User: Which surface of the target, a type II toxin-antitoxin system RelE/ParE family toxin, does this antibody Fv cover?

Target sequence: MKFDFHEEAEKEFFATIEYYEECQIGLGLRFSKEVYATIQRICEYPHAWSQIDPKTRRCLTTRFPYGILYRITENKILIMAVMNLFRKPGYWKNR

Starting Fv: VH: EVKLVESGGGLVKPGGSLKLSCAASGFDFRWAHFSWVRQTPEKRLEWVVSIIFSGLSYYLDSVKGRFTVSRDNARNILYLQMTSLRSEDTAMYFCARNQIDKDDATARMDVWGAGTSVTVSS VL: DVLMTQTPLSLPVSLGDQASISCRSSQTLLENDDGYTLDWFLQKPGQSPKLLIYKVSNRFSGVPDRFSGSGSGTDFTLKISRVEAEDLGVYYCFQSVGTPYTFGGGTKLEIK

Predicted complex (target, then binder):
């Protein structure tokens, strides 16, 4: 299944890559690969992951404290957030 | 078919500049990672630079400040701008796609182009 | 930087022989809890390198089962159970655990 990013989710993702790279050289790269791998698992098994509201599911990254929030359209995955698990839920609902 | 085609190589004098291109097809370019790898006349392979989908890039120290990688997601073209070229930059330059494993997030260069030749000589 | 040392530099064989190529890294190649990020490439004459083995022991798509990889820590081995003419060329090991990514110096597999 193909995927796309909501504009604000993409901005969030790229900003987080830069944040981790500023923390440690190479950490942004590791984060980016982890998020991409998580998205590929979502695309392979779109319905396998926890539902957090009627439209939205969440798949967790393995080594970073992040959830990839997504919605399933007819033939497409829409990434709604690259969410730090320590952040208050719900900020993405207006997307 | 997944395919990468390099171009833009040539003969250039020391201190000169050259811009390499890598045209990609058969996969989602926007969400791919890429590397440039060069092969010296002595057949040694040397990783030069990698770029991820955000544009974040990592360079071999000896090319930092002289080489700039960039990507044009609208045209599906990867570029390598080379400046201040030296004789030790003489090599065959390959572009490669970094495929990311969905289970453990490790990367591997699974598709390579045929390469474009760069010669830096007086 | 991670130094990758391959031995031998040249490996003359007869067709049908077993071949074994060694790669040693200057530091561990463990990237994640899952294993080691060590790949093998084959470059046949006149061609670009092609991925052969990834993550130590996984054969890439289309690679014959006579190729096997093994190892851990800093010591890794590529074996070819019965060498065929199409296997001739230069083998490179490669680490992508951390930048700069580095290749071994290559091992040329050639006919006696």

Expert: It covers mainly two helices and the loop between them. The target offers a hydrophobic patch around Phe13, Phe14, Ile17, Leu29 and Tyr36, bordered by charged residues such as Glu10, Glu21, Lys33, Glu44 and Arg63. Numbering is sequential along each chain, without an antibody scheme. All structures and binding effects here are computed rather than measured.

User: Heavy-chain Arg30, in CDR-H1, forms a salt bridge with target Glu10. What does R30N do?

Expert: Predicted affinity is much lower than for the starting design, and no reliable pose emerges. Asparagine is shorter and uncharged, so losing the salt bridge is a likely cause.

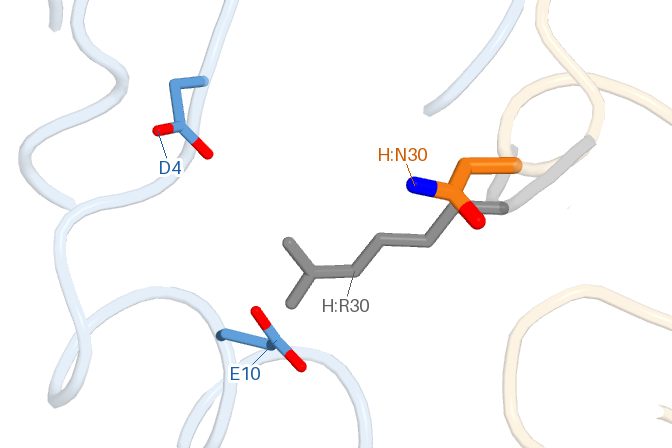
Heavy-chain R30N, laid onto the earlier pose near target Asp4 and Glu10, with the old side chain gray, the new one orange and target residues blue. In every panel, a dashed line is a polar contact in that particular model; the description keeps to bonds found in a majority of the models.

User: And heavy-chain R30T, replacing that same partner of Glu10?

Expert: This variant is also predicted to bind far more weakly, with its placement uncertain. Neither neutral substitution offers arginine's reach or charge, which suggests that the pairing with Glu10 matters.

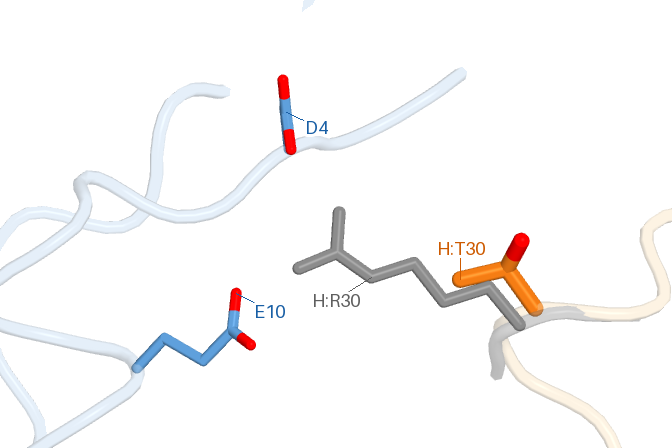
Heavy-chain R30T, laid onto the earlier pose near target Asp4 and Glu10.

User: In CDR-H2, heavy-chain Phe53 rests against target Phe13, Ser32 and Tyr36. How does F53G fare?

Expert: Its predicted affinity is far lower. There is no dependable pose to inspect, but removing the side chain probably leaves a gap between the target's helices and makes the binder's loop more flexible.

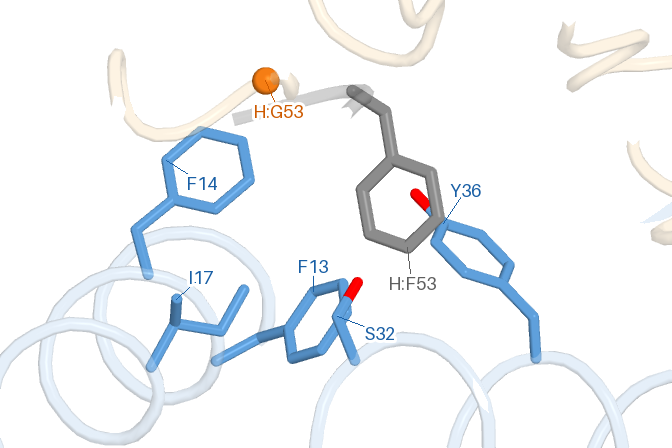
Heavy-chain F53G with target Phe13, Phe14, Ile17, Ser32 and Tyr36.

User: Heavy-chain Tyr58 hydrogen-bonds to target Glu21 and the backbone of Leu29, and lies against both residues and Gly26. What about Y58L?

Expert: The variant is predicted to bind much more weakly, and its position on the target is unresolved. Leucine's side chain cannot form hydrogen bonds, a plausible handicap beside a glutamate and exposed backbone.

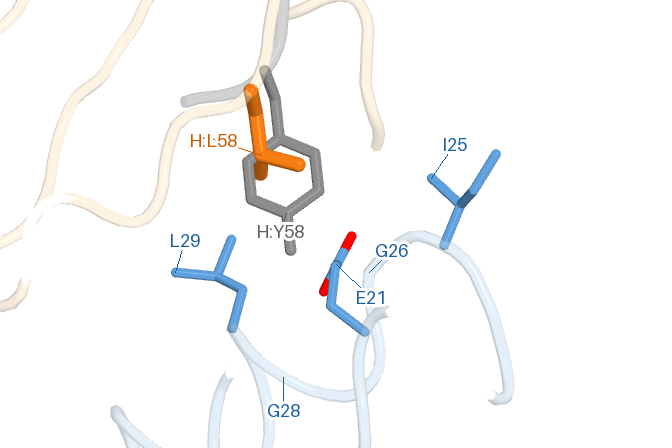
Heavy-chain Y58L with target Glu21, Gly26 and Leu29.

User: What if that tyrosine, between target Glu21 and Leu29, becomes tryptophan in heavy-chain Y58W?

Expert: Again predicted affinity is much lower, without a trustworthy pose. Tryptophan can donate a hydrogen bond, but its larger ring may fit poorly or point the donor the wrong way.

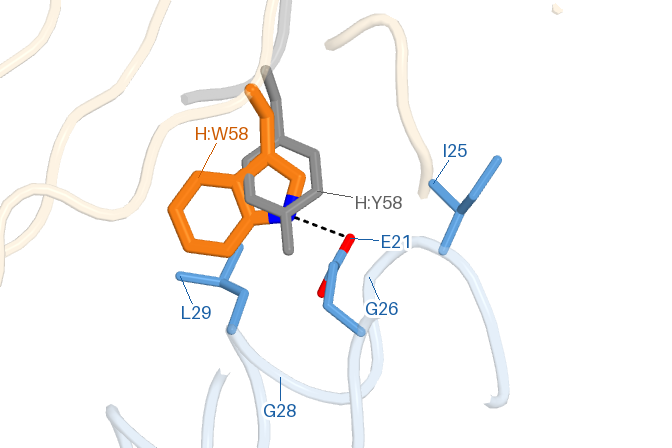
Heavy-chain Y58W with target Glu21, Gly26 and Leu29.

User: Heavy-chain Ile100, in CDR-H3, contacts target Lys33 and Tyr36. What comes of I100V?

Expert: It is predicted to bind far more weakly, so the starting design remains the running best. Valine keeps Tyr36 but loses Lys33. In this design, the extra carbon of isoleucine may be needed to cover the lysine's aliphatic stem.

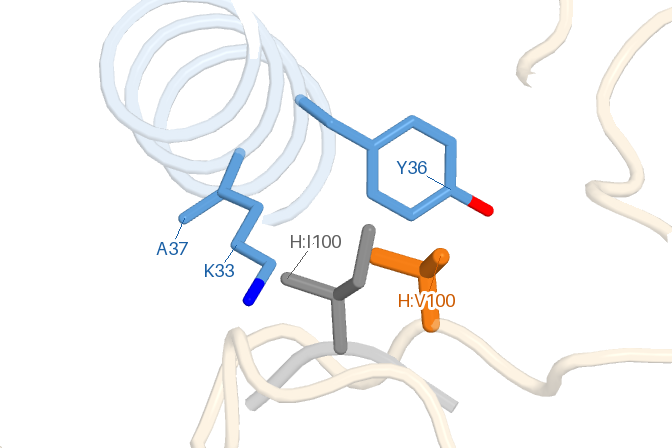
Heavy-chain I100V with target Lys33, Tyr36 and Ala37.

User: Back at heavy-chain Phe53, against target Phe13, Ser32 and Tyr36, what does F53M do?

Expert: Predicted affinity is higher, and this variant becomes the running best. Methionine touches target Phe13, Phe14 and Tyr36. Nearby, heavy-chain Leu56 gains target Gly28, while heavy-chain Trp31 loses Phe13. A flexible hydrophobic chain may settle among the target's aromatic rings more easily than a rigid ring does.

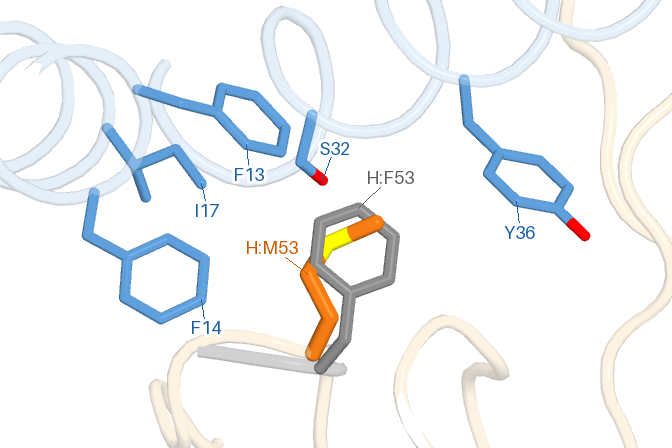
Heavy-chain F53M with target Phe13, Phe14, Ser32 and Tyr36.

User: Heavy-chain His33, in CDR-H1, only grazes target Leu29, Ser32 and Lys33. What happens when H33F is added?

Expert: The variant is predicted to bind more tightly and takes over as the running best, carrying both substitutions. Phenylalanine sits against those same residues and target Tyr36, and heavy-chain Trp31 regains Phe13. The larger, less polar ring probably fills this space better.

Some contacts go: heavy-chain Met53 leaves Tyr36, light-chain Glu31 loses its salt bridge with target Lys33, and light-chain Asn32 leaves target Arg63. The new packing apparently outweighs them.

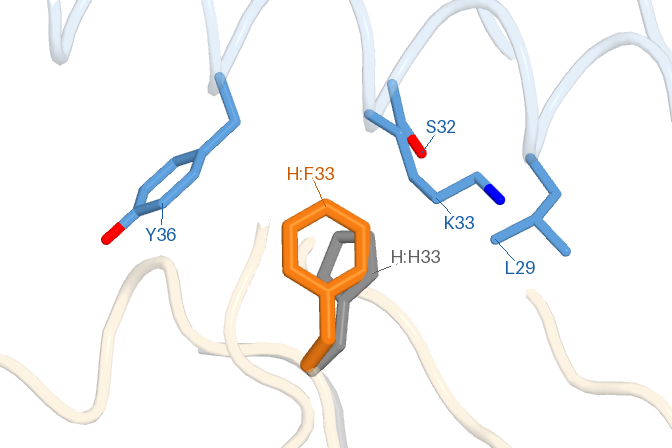
Heavy-chain H33F with target Leu29, Ser32, Lys33 and Tyr36.

User: Light-chain Asp34, in CDR-L1, has a salt bridge with target Arg63. How does D34L compare?

Expert: Predicted affinity is about the same, so the running best stands. Leucine lies against Arg63 instead. Either that contact compensates or the salt bridge contributes little.

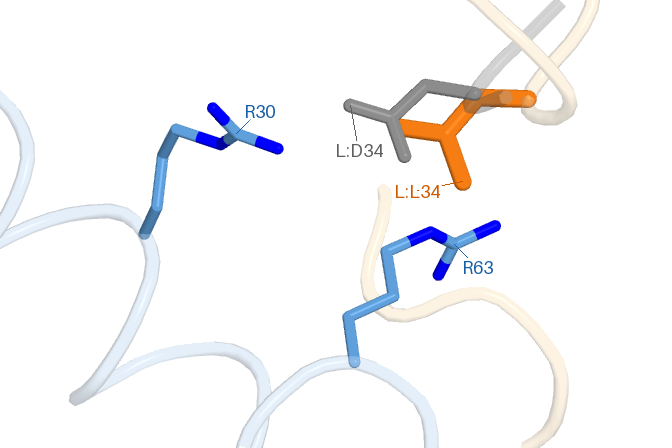
Light-chain D34L with target Arg30 and Arg63.

User: Light-chain Gly98, in CDR-L3, has no consistent target contact. What about G98Q?

Expert: There is no clear change in predicted affinity, and glycine stays. Light-chain Asn32 regains target Arg63, but the glutamine finds no lasting partner, probably because it is too far away.

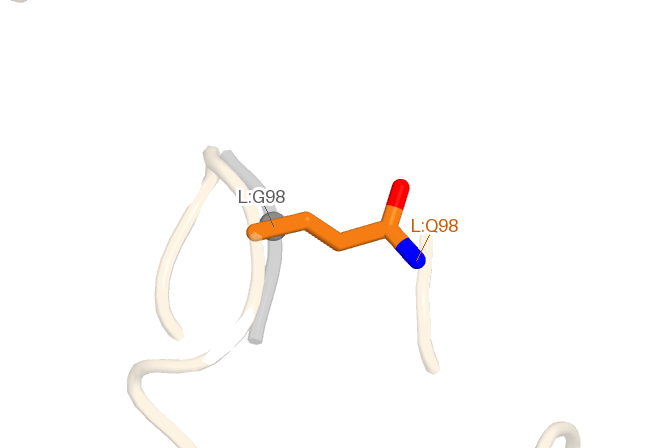
Light-chain G98Q, with no target residue close enough to draw.

User: Heavy-chain Met53 now touches target Phe13, Phe14 and Ser32. What does M53N do?

Expert: This variant is predicted to bind much more weakly than the running best. Asparagine only brushes the phenylalanines, and heavy-chain Arg30 loses its salt bridge with target Glu10. Together with the glycine result, this suggests that the site needs a sizeable hydrophobic side chain.

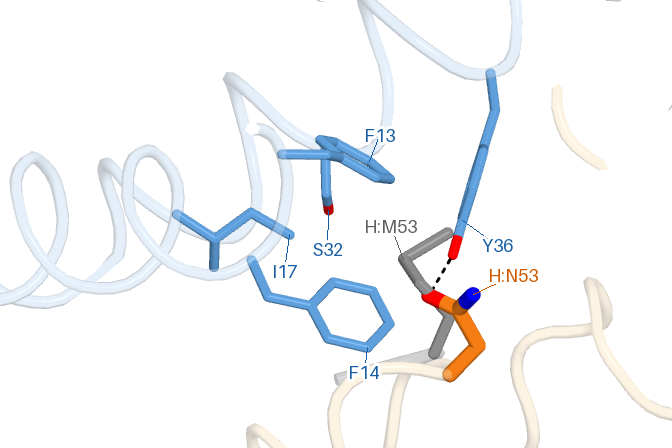
Heavy-chain M53N with target Phe13, Phe14 and Ser32.

User: In the running best, heavy-chain Ile100 contacts target Lys33 and Tyr36, and has a backbone hydrogen bond with Gln40. What does I100V do here?

Expert: This time predicted affinity is essentially unchanged, though isoleucine is retained. Valine holds both Lys33 and Tyr36. The hydrogen bond goes, as does heavy-chain Lys102's contact with Gln40. Improved packing nearby may make the shorter side chain tolerable, but F53M and H33F have both arrived since the earlier comparison, so neither can be singled out.

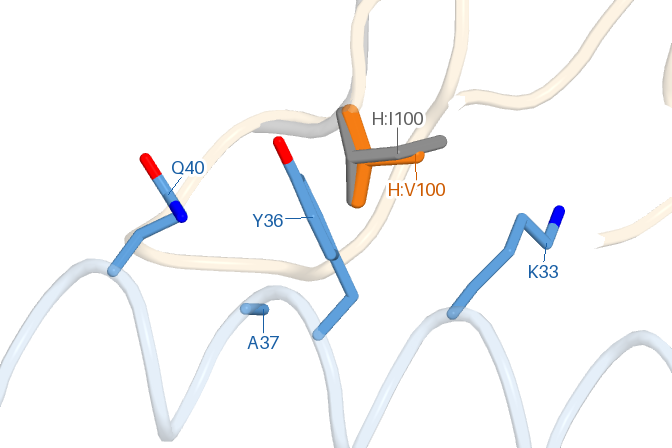
Heavy-chain I100V with target Lys33, Tyr36 and Gln40.

User: And light-chain D34S, at the aspartate paired with target Arg63?

Expert: It is predicted to bind about as tightly as the running best, which keeps aspartate. Serine hydrogen-bonds to Arg63. Since leucine is tolerated too, a negative charge seems optional here.

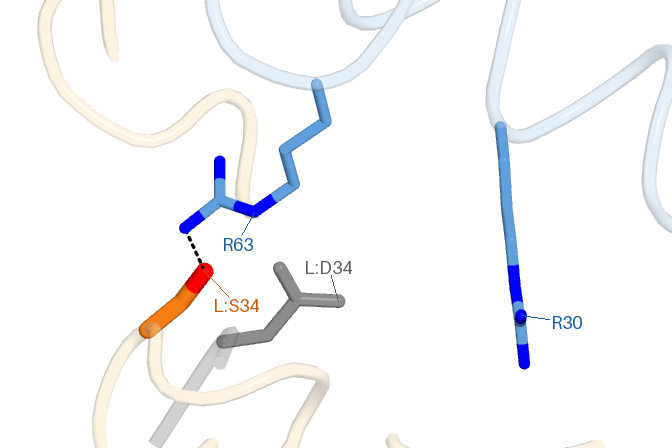
Light-chain D34S with target Arg30 and Arg63.

User: Heavy-chain Asp103, in CDR-H3, just skims target Arg41. How does D103L fare?

Expert: Predicted affinity hardly moves, and the substitution is not kept. Leucine's contact with Arg41 is equally marginal, so this position probably sits too far out for its chemistry to count.

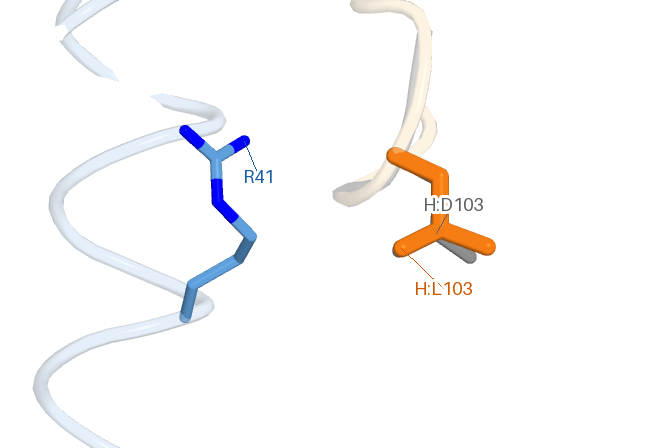
Heavy-chain D103L with target Arg41.

User: Heavy-chain Tyr58 still hydrogen-bonds to target Glu21 and the Leu29 backbone, and touches Gly26. What about Y58H?

Expert: Predicted affinity is comparable, and tyrosine stays. Histidine keeps a hydrogen bond to Glu21 and rests on Leu29, but loses Gly26 and the backbone bond. Heavy-chain Trp31 also loses target Phe13.

A modest ring able to bond with Glu21 may be what matters. However, leucine and tryptophan were placed in the starting design, and I100V shows how much the background can change an outcome.

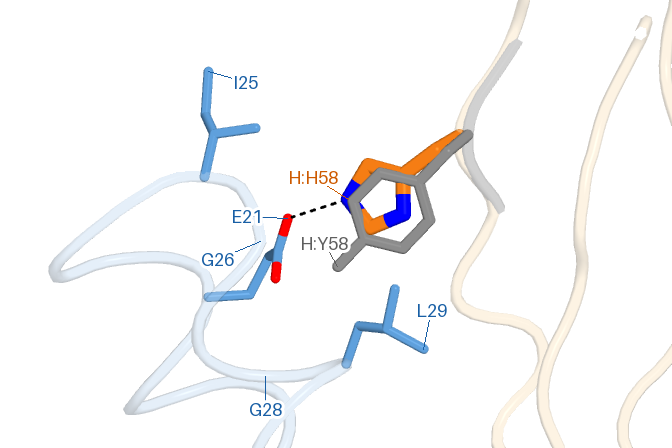
Heavy-chain Y58H with target Glu21, Gly26 and Leu29.

User: Heavy-chain Lys102 lies against target Gln40, Arg41 and Glu44, with a backbone hydrogen bond to Arg41 and a salt bridge to Glu44. What does K102A do?

Expert: The variant is predicted to bind about equally well, leaving the running best in place. Alanine keeps Gln40 and the backbone bond but loses Glu44. Heavy-chain Ile100 gains target Ala37, and heavy-chain Trp31 loses target Phe13. The salt bridge appears dispensable, perhaps because water competes for charges at the interface's edge.

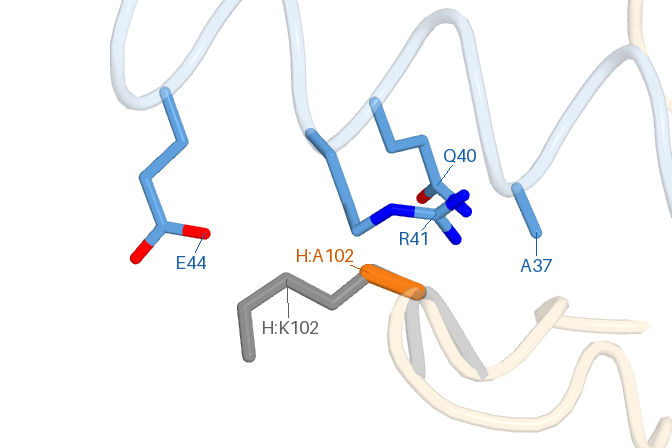
Heavy-chain K102A with target Gln40, Arg41 and Glu44.

User: Light-chain Tyr101, in CDR-L3, makes only glancing contact with target Leu29. What follows from Y101G?

Expert: Little changes in predicted affinity, and the substitution is not carried forward. Glycine has no stable target contact, so the ring probably adds little at the interface.

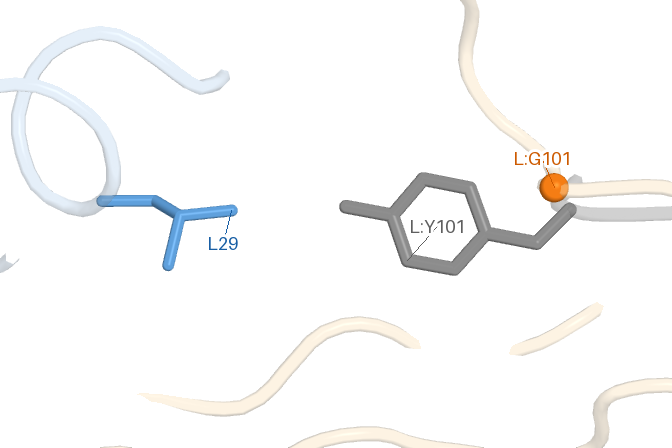
Light-chain Y101G with target Leu29.

User: Heavy-chain Gln99, in CDR-H3, makes no persistent target contact. And Q99L?

Expert: Predicted affinity stays level, so glutamine remains. Leucine does not engage the target either, which likely explains the result. Heavy-chain Met53 regains target Tyr36 without evident benefit.

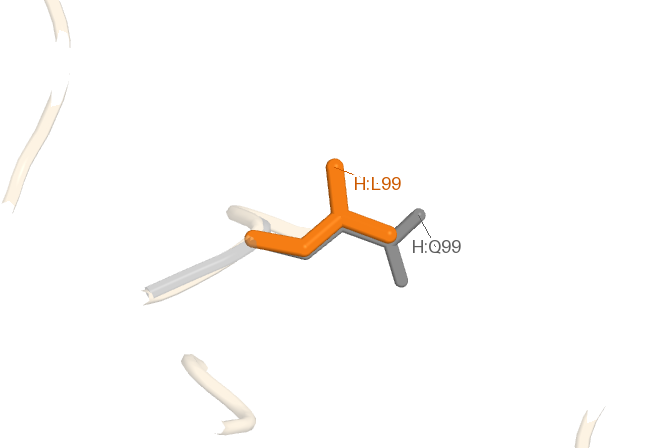
Heavy-chain Q99L, with no target residue close enough to draw.

User: Which design is best overall?

Expert: Heavy-chain H33F+F53M, with the light chain unchanged. It is predicted to bind much more tightly than the starting design, and its modelled interface is well defined.

Final Fv: VH: EVKLVESGGGLVKPGGSLKLSCAASGFDFRWAFFSWVRQTPEKRLEWVVSIIMSGLSYYLDSVKGRFTVSRDNARNILYLQMTSLRSEDTAMYFCARNQIDKDDATARMDVWGAGTSVTVSS VL: DVLMTQTPLSLPVSLGDQASISCRSSQTLLENDDGYTLDWFLQKPGQSPKLLIYKVSNRFSGVPDRFSGSGSGTDFTLKISRVEAEDLGVYYCFQSVGTPYTFGGGTKLEIK

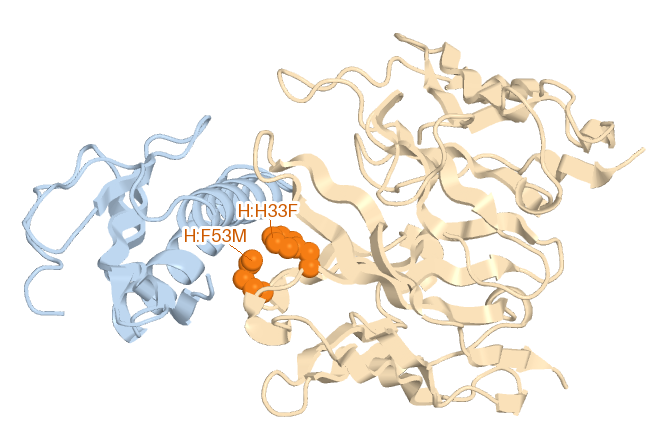
The final complex, with the target pale blue, the binder pale orange and the side chains changed by heavy-chain H33F+F53M as orange spheres.

User: What does this target want from a binder?

Expert: The predictions favor close hydrophobic packing across its helices. That means methionine at heavy-chain 53, against target Phe13 and Phe14, and phenylalanine at heavy-chain 33, against target Leu29, Ser32, Lys33 and Tyr36. Isoleucine is the safer choice at heavy-chain 100, since valine is tolerated only in the improved design. Heavy-chain Trp31 also covers much of the aromatic patch, though no variant tests it.

Around that core, they favor arginine at heavy-chain 30 for target Glu10, and tyrosine at heavy-chain 58 for target Glu21, with histidine an alternative in the improved design. The salt bridges from light-chain Asp34 and heavy-chain Lys102 each look optional, and substitutions at positions that scarcely reach the target bring no predicted gain.

The choices to avoid are short neutral residues at heavy-chain 30, glycine or a small polar residue at heavy-chain 53, and, judging from the starting design, leucine or tryptophan at heavy-chain 58.